Interviewer: The target is a bacterial thioredoxin-dependent peroxiredoxin.

Target sequence: MKNSLSRFKPLALLLSWLPFANPAQAEALQVGQPAPRFELTAQDGAKIDLASRQGKGWTVLYFYPKAGTPGCTTQACAFRDAIEAIRRQNAEVYGISTDEVKDLLSFHQKHKLAFTLLSDPDAKVTEAYGVKMPVLKMAKRWTFIVDPSLIVRQIDNDVDPALDARKVAESLKKLQAMP

Starting minibinder: SEDEGLTSEEQRQKILRILEKYIKLLELQEKLLKEYIKEQEEAGVSEEELEELREKLRQIQRLKKQFKDSYKDFQ

Predicted starting complex, target first:
């Protein structure tokens, strides 16, 4: 009985279809590691270099899939409504997606956003942060908090778009109270 | 540019359908591999061979989770 089941060919064919199952050699970005550096174009055409934040304050980097979709709109509007409180904690907010600059400008204007959106159209920065979706050139909804030394201090990989801005503001208080 | 003729909602629905197809494929792969592992266990194959199969199962499960998380991000 047991020896009659030594071969299964259909399963081997199904497993060979896993080109995205290549060894995940890239280690996930972790708290305590340097934030991957970047220079990206903002919605208004300005070049934003993460390195320019060093020594200036905390930096909130929130990644999102696509401007104009319902969840992304909810999240951006929540950050807009909280941006003054976040800035009072010596922090700045950047939203990052693979949308083109033109689409980010439209999104920014439509919702009267008061913080910077960054365009990563080739997904290089998205990939460096480990948040690129499988098969799609789009970002997962993850939020990073980076300290003034450009070290990652918090990673939220289960973001609720309606609550993210409030959670970030609370996290900034806690992180800055730590020795 | 291939999405220029689609509204934001139509683009979202297209992306959701793509993700759903991958989730369904991975669920099928997971089911078949679980059944195969059970059959190999009952056939008395070595623990080394079983561990290789279990690692492949974990890879499928991790990838399925990534697609499900992406699906949630577009809802």
């Amino acid at each position: 009985m047991k020896n009659s089941l030594s071969r299964f060919k259909p399963l081997a064919l199904l497993l060979s279809w896993l080109p995205f199952a290549n060894p995940a050699q890239a280690e996930a970005l972790q708290v305590g590691q340097p934030a991957p550096r970047f220079e990206l174009t903002a919605q208004d055409g300005a070049k934003i270099d993460l390195a320019s934040r060093q020594g200036k304050g905390w930096t909130v980097l929130y990644f999102y899939p696509k401007a104009g979709t319902p969840g992304c709109t909810t999240q951006a509007c929540a950050f807009r409504d909280a941006i003054e409180a976040i800035r009072r904690q010596n922090a700045e907010v950047y939203g990052i997606s693979t949308d083109e600059v033109k689409d980010l400008l439209s999104f920014h204007q439509k919702h009267k956003l008061a913080f910077t959106l960054l365009s990563d159209p080739d997904a290089k920065v998205t990939e460096a942060y480990g948040v690129k979706m499988p098969v799609l050139k789009m970002a997962k909804r993850w939020t990073f908090i980076v300290d003034p030394s450009l070290i990652v201090r918090q990673i939220d990989n289960d973001v609720d778009p309606a609550l993210d801005a409030r959670k970030v503001a609370e996290s900034l208080k806690k992180l800055q109270a730590m020795p | 540019s291939e999405d220029e003729g689609l509204t934001s909602e139509e683009q979202r629905q297209k992306i959701l359908r793509i993700l759903e197809k991958y989730i369904k494929l991975l669920e099928l792969q997971e089911k078949l591999l679980k059944e195969y592992i059970k059959e190999q266990e009952e056939a008395g194959v070595s623990e080394e061979e079983l561990e290789e199969l279990r690692e492949k199962l974990r890879q499928i499960q991790r990838l399925k989770k990534q697609f499900k998380d992406s699906y949630k991000d577009f809802q």

Designer: All the structures and binding outcomes here are computer predictions, not measurements.

Interviewer: How does the binder fare with phenylalanine in place of Tyr22?

Designer: It ranks about level with the start, which stays. The mutation removes a hydroxyl from a ring on the first helix, but neither design is placed reliably on the target, so there are no contacts to compare.

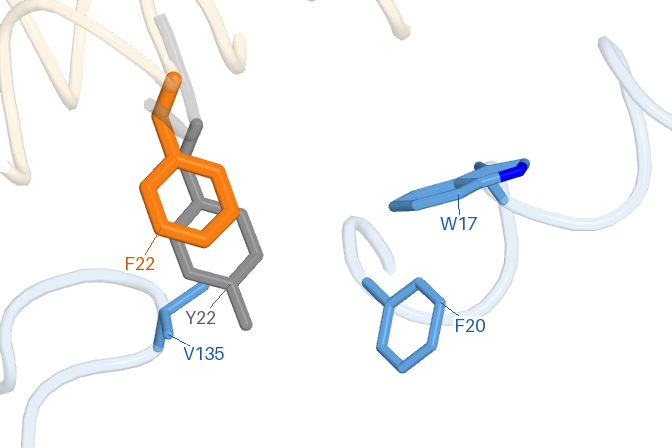
Phenylalanine in place of Tyr22, with the old side chain gray, the new one orange, and target residues Trp17, Phe20 and Val135 blue. Throughout, dashed lines are the polar contacts of just the one model drawn; only those that persist from model to model count as bonds in the text.

Interviewer: What about leucine in place of Gln11, phenylalanine in place of Arg12 and isoleucine in place of Tyr36?

Designer: The ranking hardly moves, and none is kept. These mutations make the first helix more hydrophobic, yet the binder's placement remains uncertain.

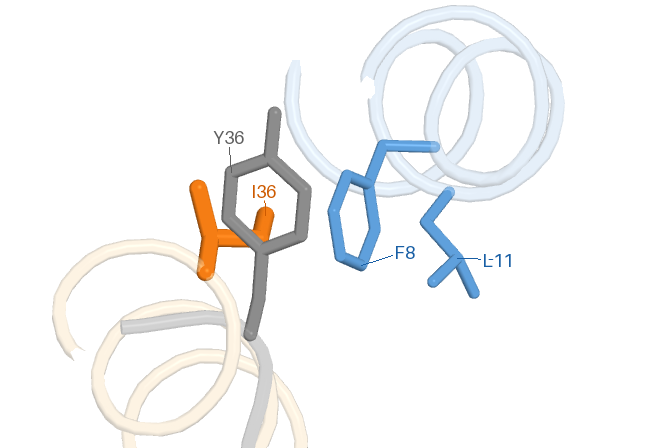
Isoleucine in place of Tyr36, with target residues Phe8 and Leu11.

Interviewer: And glutamine in place of Arg12, alone?

Designer: That scores above the start and becomes the best design so far. The binder now has a credible position, with Gln12 resting against the target's Pro70. A shorter, neutral side chain may be easier to accommodate in this version of the binder, though there are no reliable arginine contacts to compare.

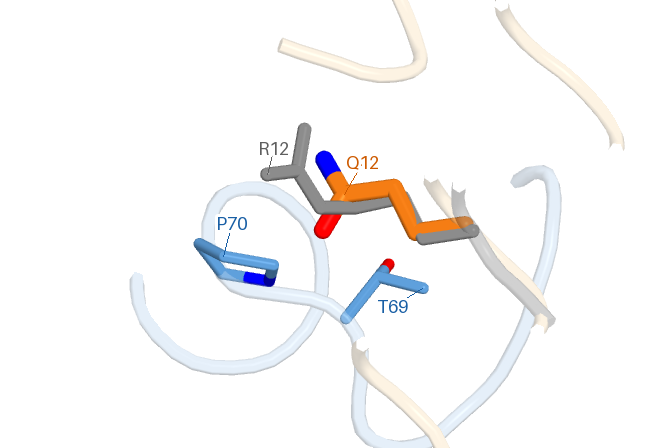
Glutamine in place of Arg12, with target residues Thr69 and Pro70.

Interviewer: Suppose that design takes asparagine in place of Gln29, proline in place of Asp73 and arginine in place of Gln75.

Designer: It ranks far lower and is dropped. Beforehand, Gln29 lies against the target's Trp17, Gln75 has no lasting partner, and Asp73 on the second helix forms hydrogen bonds with the target's Arg141. Afterwards, the binder has no dependable placement. Proline is a plausible cause, since it disrupts helices and lacks a backbone amide hydrogen, but this design does not isolate it.

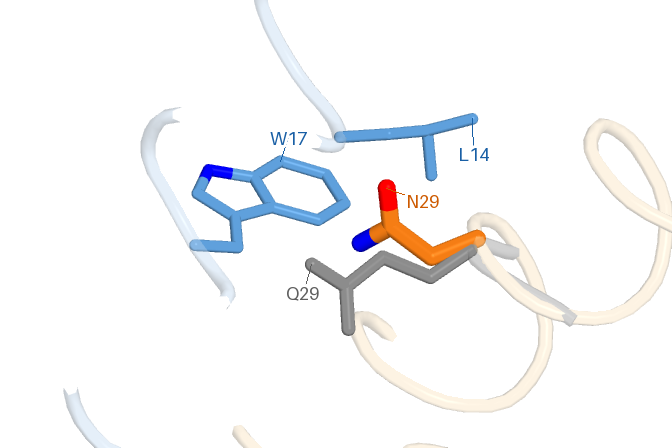
Asparagine in place of Gln29, overlaid on the earlier design's pose, with target residues Leu14 and Trp17.

Interviewer: What does tryptophan in place of Gln59 do?

Designer: It scores about the same as the best design so far, so glutamine stays. From the second helix, Gln59 only grazes the target's Ala21, while tryptophan reaches its Asn22 and Pro23. That added contact brings no predicted benefit.

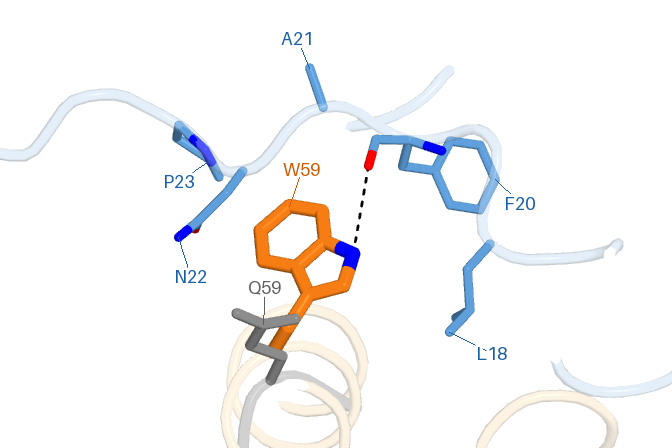
Tryptophan in place of Gln59, with target residues Ala21, Asn22 and Pro23.

Interviewer: How about glutamate in place of Asp73?

Designer: That ranks lower, and aspartate is retained. Glutamate trades aspartate's hydrogen bonds with the target's Arg141 for a salt bridge, while hydrogen bonding to the target's Thr69 and touching its Gly71. The binder shifts, gaining contacts with target residues Leu11 and Pro19 but losing others with Pro70, Pro134 and Asp158. Since the charge is unchanged, the extra length probably spoils the fit.

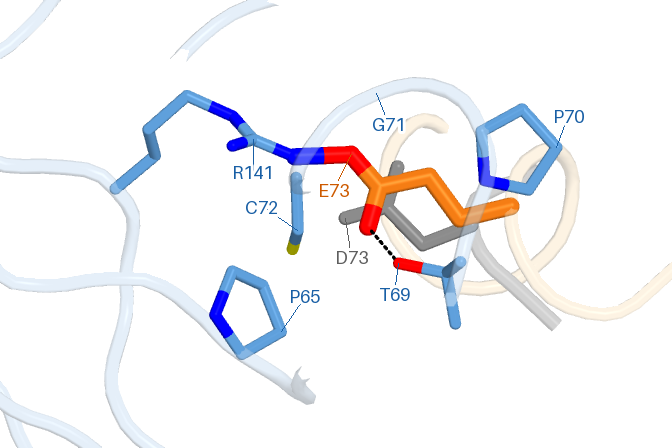
Glutamate in place of Asp73, with the old binder overlaid on the new pose and target residues Thr69, Gly71 and Arg141.

Interviewer: And lysine in place of Phe74?

Designer: It scores far below the best design so far and is discarded. Phe74, at the end of the second helix, nestles among the target's Pro65, Met133 and Met138. With lysine, the binder's position becomes uncertain, likely because burying a charge among those nonpolar residues is costly.

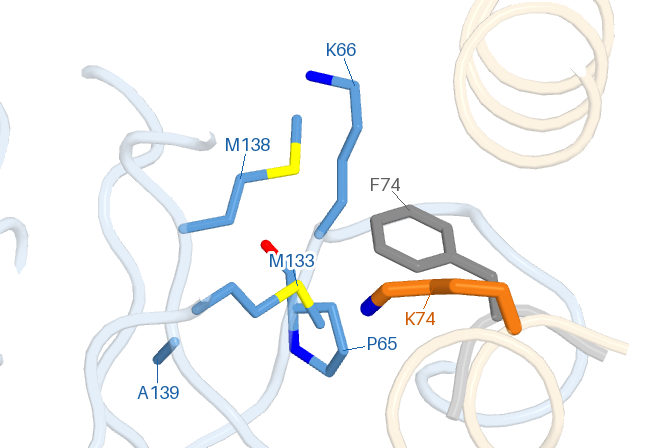
Lysine in place of Phe74, overlaid on the earlier design's pose, with target residues Pro65, Met133 and Met138.

Interviewer: What happens with methionine in place of Leu33?

Designer: The rank is essentially unchanged, and leucine stays. On the first helix, Leu33 sits against the target's Leu14, whereas methionine just brushes its Leu15. The leucine contact seems to matter little.

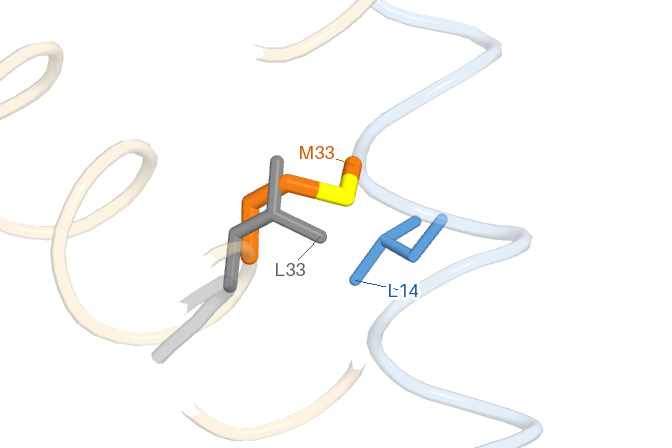
Methionine in place of Leu33, with target residue Leu14.

Interviewer: And with valine in place of Phe67?

Designer: That design ranks lower and is set aside. The ring of Phe67, on the second helix, covers the target's Pro134 and Val135, and with valine there is no trustworthy placement. Valine may be too short to reach that loop, and its branching also suits helices less well.

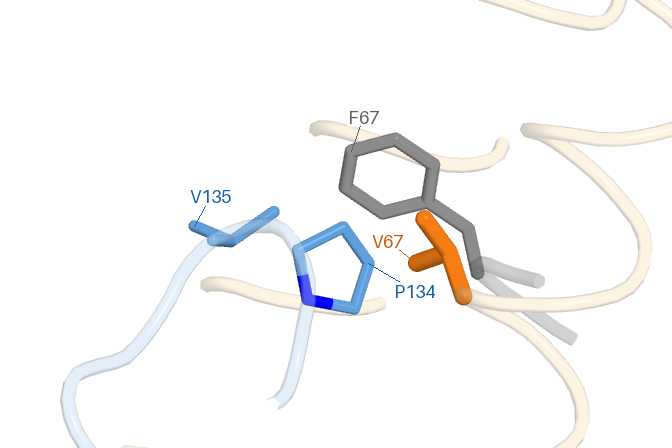
Valine in place of Phe67, with target residues Pro134 and Val135.

Interviewer: What comes of combining valine in place of Ser8, lysine in place of Leu26 and glutamate in place of Gln66?

Designer: It scores far above the best design so far, and all three carry forward. On the first helix, Ser8 only skims the target's Gly68, while valine settles against both Gly68 and Thr69. Lys26, like the leucine before it, hardly meets the target. On the second helix, Glu66 keeps glutamine's contact with the target's Pro134 and adds a salt bridge to its Lys140.

The binder also shifts: Gln12 moves from the target's Pro70 to Thr69, Gln40 meets the target's Phe8, and Phe74 reaches its Lys66. The valine packing and the charge pair are plausible contributors, but no single mutation can take the credit.

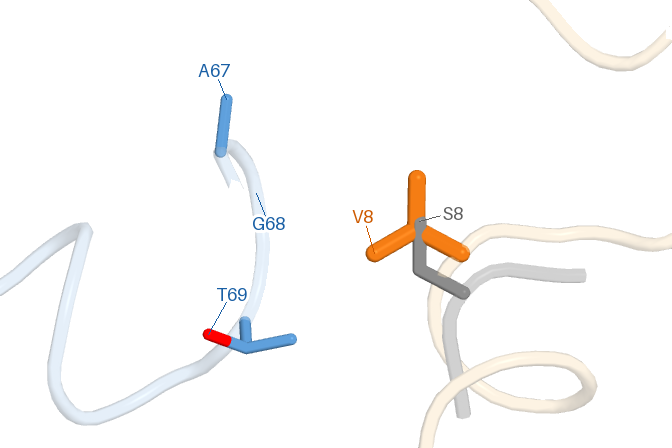
Valine in place of Ser8, with target residues Ala67, Gly68 and Thr69.

Interviewer: From there, what about tyrosine in place of Ser1, asparagine in place of Gln12 and isoleucine in place of Gln59?

Designer: The two designs rank about evenly, so these mutations are left out. Binder position 1 stays free of steady contact, and position 59 remains marginal. Asn12 exchanges glutamine's contact with the target's Thr69 for a hydrogen bond to its Lys66. As the binder shifts, Phe74 gains the target's Thr69, while Val8 and Gln11 lose packing. The gains and losses may cancel.

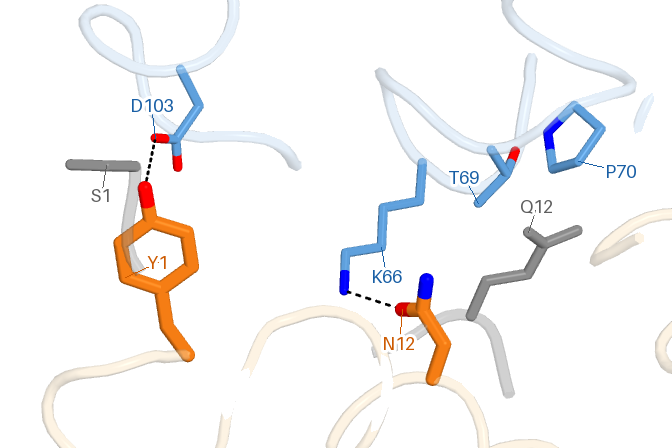
Asparagine in place of Gln12 and tyrosine in place of Ser1, with target residues Lys66, Thr69, Pro70 and Asp103.

Interviewer: How does arginine in place of Gln12 fare?

Designer: It ranks higher and becomes the best design so far. Glutamine touches the target's Thr69, whereas the longer arginine spans Thr69 and Pro70. The binder moves again, bringing Ile60 onto the target's Leu18 and giving up the recent contacts of Gln40 and Phe74. This restores the starting residue, reversing a mutation that helped earlier, so the preference here apparently depends on the rest of the binder.

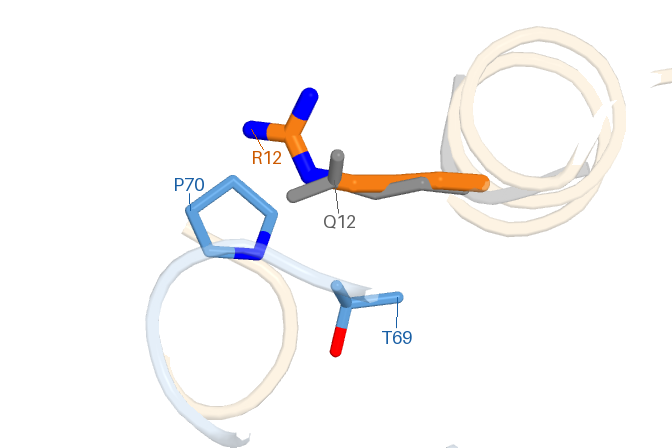
Arginine in place of Gln12, with target residues Thr69 and Pro70.

Interviewer: What about methionine in place of Val8?

Designer: It scores below the best design so far, so valine stays. Methionine keeps the target's Gly68 but leaves Thr69 for Lys66. Gains elsewhere, including a salt bridge from Asp73 to the target's Arg141, do not rescue it. Compact valine may fit this loop more snugly than a long, flexible chain.

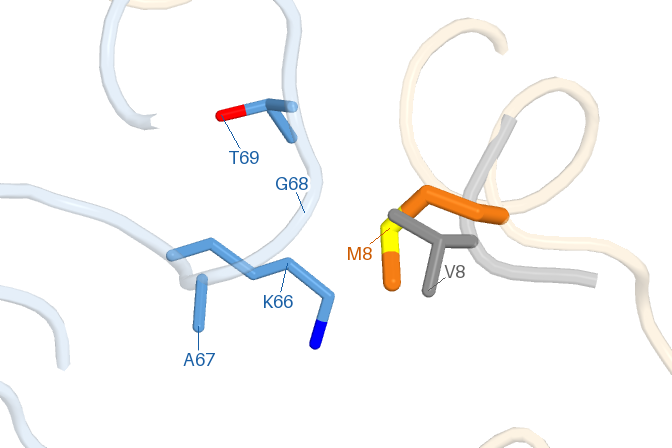
Methionine in place of Val8, with target residues Lys66, Gly68 and Thr69.

Interviewer: And tryptophan in place of Phe67?

Designer: This one ranks lower and is not kept. Both rings lie on the target's Pro134 and Val135, so the contacts do not explain the drop. Taken with the valine result, it suggests that phenylalanine is close to the preferred size.

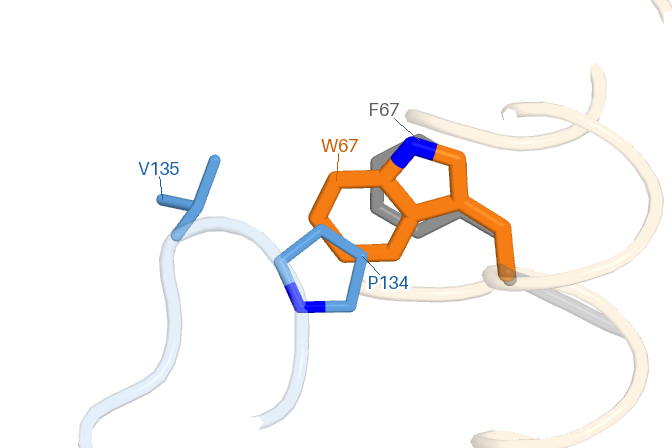
Tryptophan in place of Phe67, with target residues Pro134 and Val135.

Interviewer: What does methionine in place of Phe74 do?

Designer: It scores above the best design so far and is carried forward. The target partners are still Pro65, Met133 and Met138, so contacts alone give no reason. Methionine may mould itself to that patch better than a rigid ring while remaining nonpolar, unlike lysine.

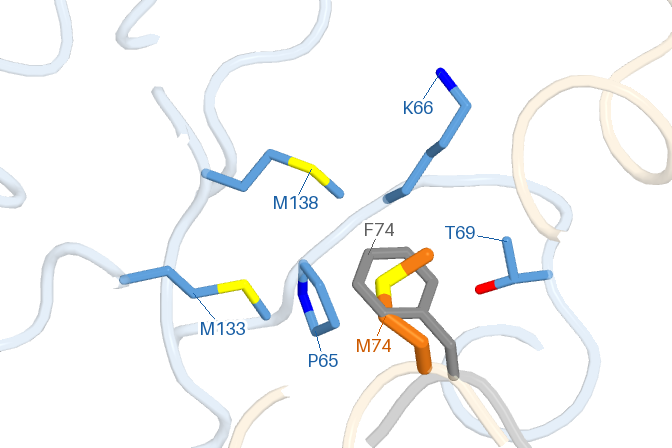
Methionine in place of Phe74, with target residues Pro65, Met133 and Met138.

Interviewer: How about glutamate in place of Gln11, tryptophan in place of Arg12 and tyrosine in place of Asp73?

Designer: That ranks far lower, and none is adopted. Glu11 replaces a hydrogen bond to the target's Lys66 with a salt bridge, and Trp12 touches the target's Thr69 and Pro70 as arginine does. Tyr73 spreads over the target's Met133, Lys140 and Arg141. Its own backbone still bonds to Arg141, but the hydrogen bond to that residue's backbone is gone. Val8 also loses the target's Thr69. Losing aspartate may be costly, as it is with glutamate at 73, but the three effects cannot be separated.

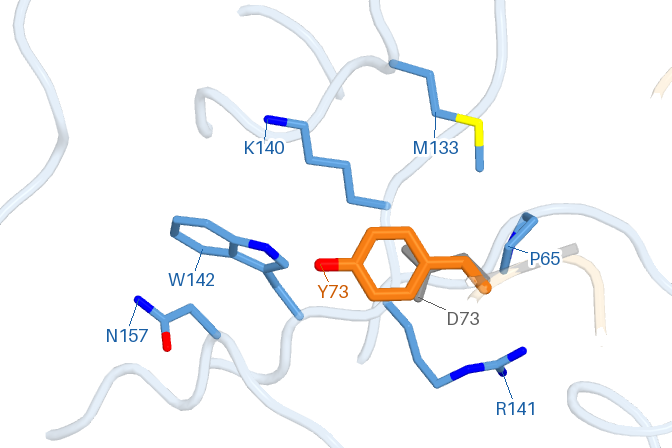
Tyrosine in place of Asp73, with target residues Met133, Lys140 and Arg141.

Interviewer: Which design is best overall?

Designer: The one with valine in place of Ser8, lysine in place of Leu26, glutamate in place of Gln66 and methionine in place of Phe74. It ranks far higher than the start, and its interface is predicted with confidence.

Its sequence: SEDEGLTVEEQRQKILRILEKYIKLKELQEKLLKEYIKEQEEAGVSEEELEELREKLRQIQRLKKEFKDSYKDMQ

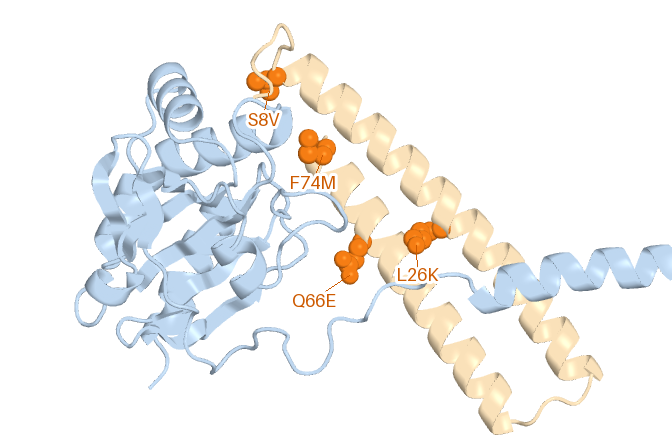
The whole final complex, with the target pale blue, the binder pale orange and the side chains that differ from the start as orange spheres.

Interviewer: So what does this target want from a binder?

Designer: The predictions favor nonpolar packing on two stretches of the target, Pro65 to Pro70 and Met133 to Met138, with polar contacts alongside. On the binder's first helix, that means compact valine at 8 and, in the final setting, long arginine at 12, with Gln11 hydrogen bonding to the target's Lys66. The binder's Ile15, Leu19 and Tyr22 cover the target's Met138, Leu136 and Val135 respectively.

On the second helix, they favor phenylalanine at 67, short aspartate at 73 for the target's Arg141, and flexible, nonpolar methionine at 74. The binder's Ser70 rests on the target's Met133, while Glu66 and Lys72 pair with the target's Lys140 and Asp158.

They disfavor lysine at binder position 74, glutamate at 73, valine or tryptophan at 67, and methionine at 8. Proline and tyrosine at 73 are suspect too, though each appears only alongside other mutations.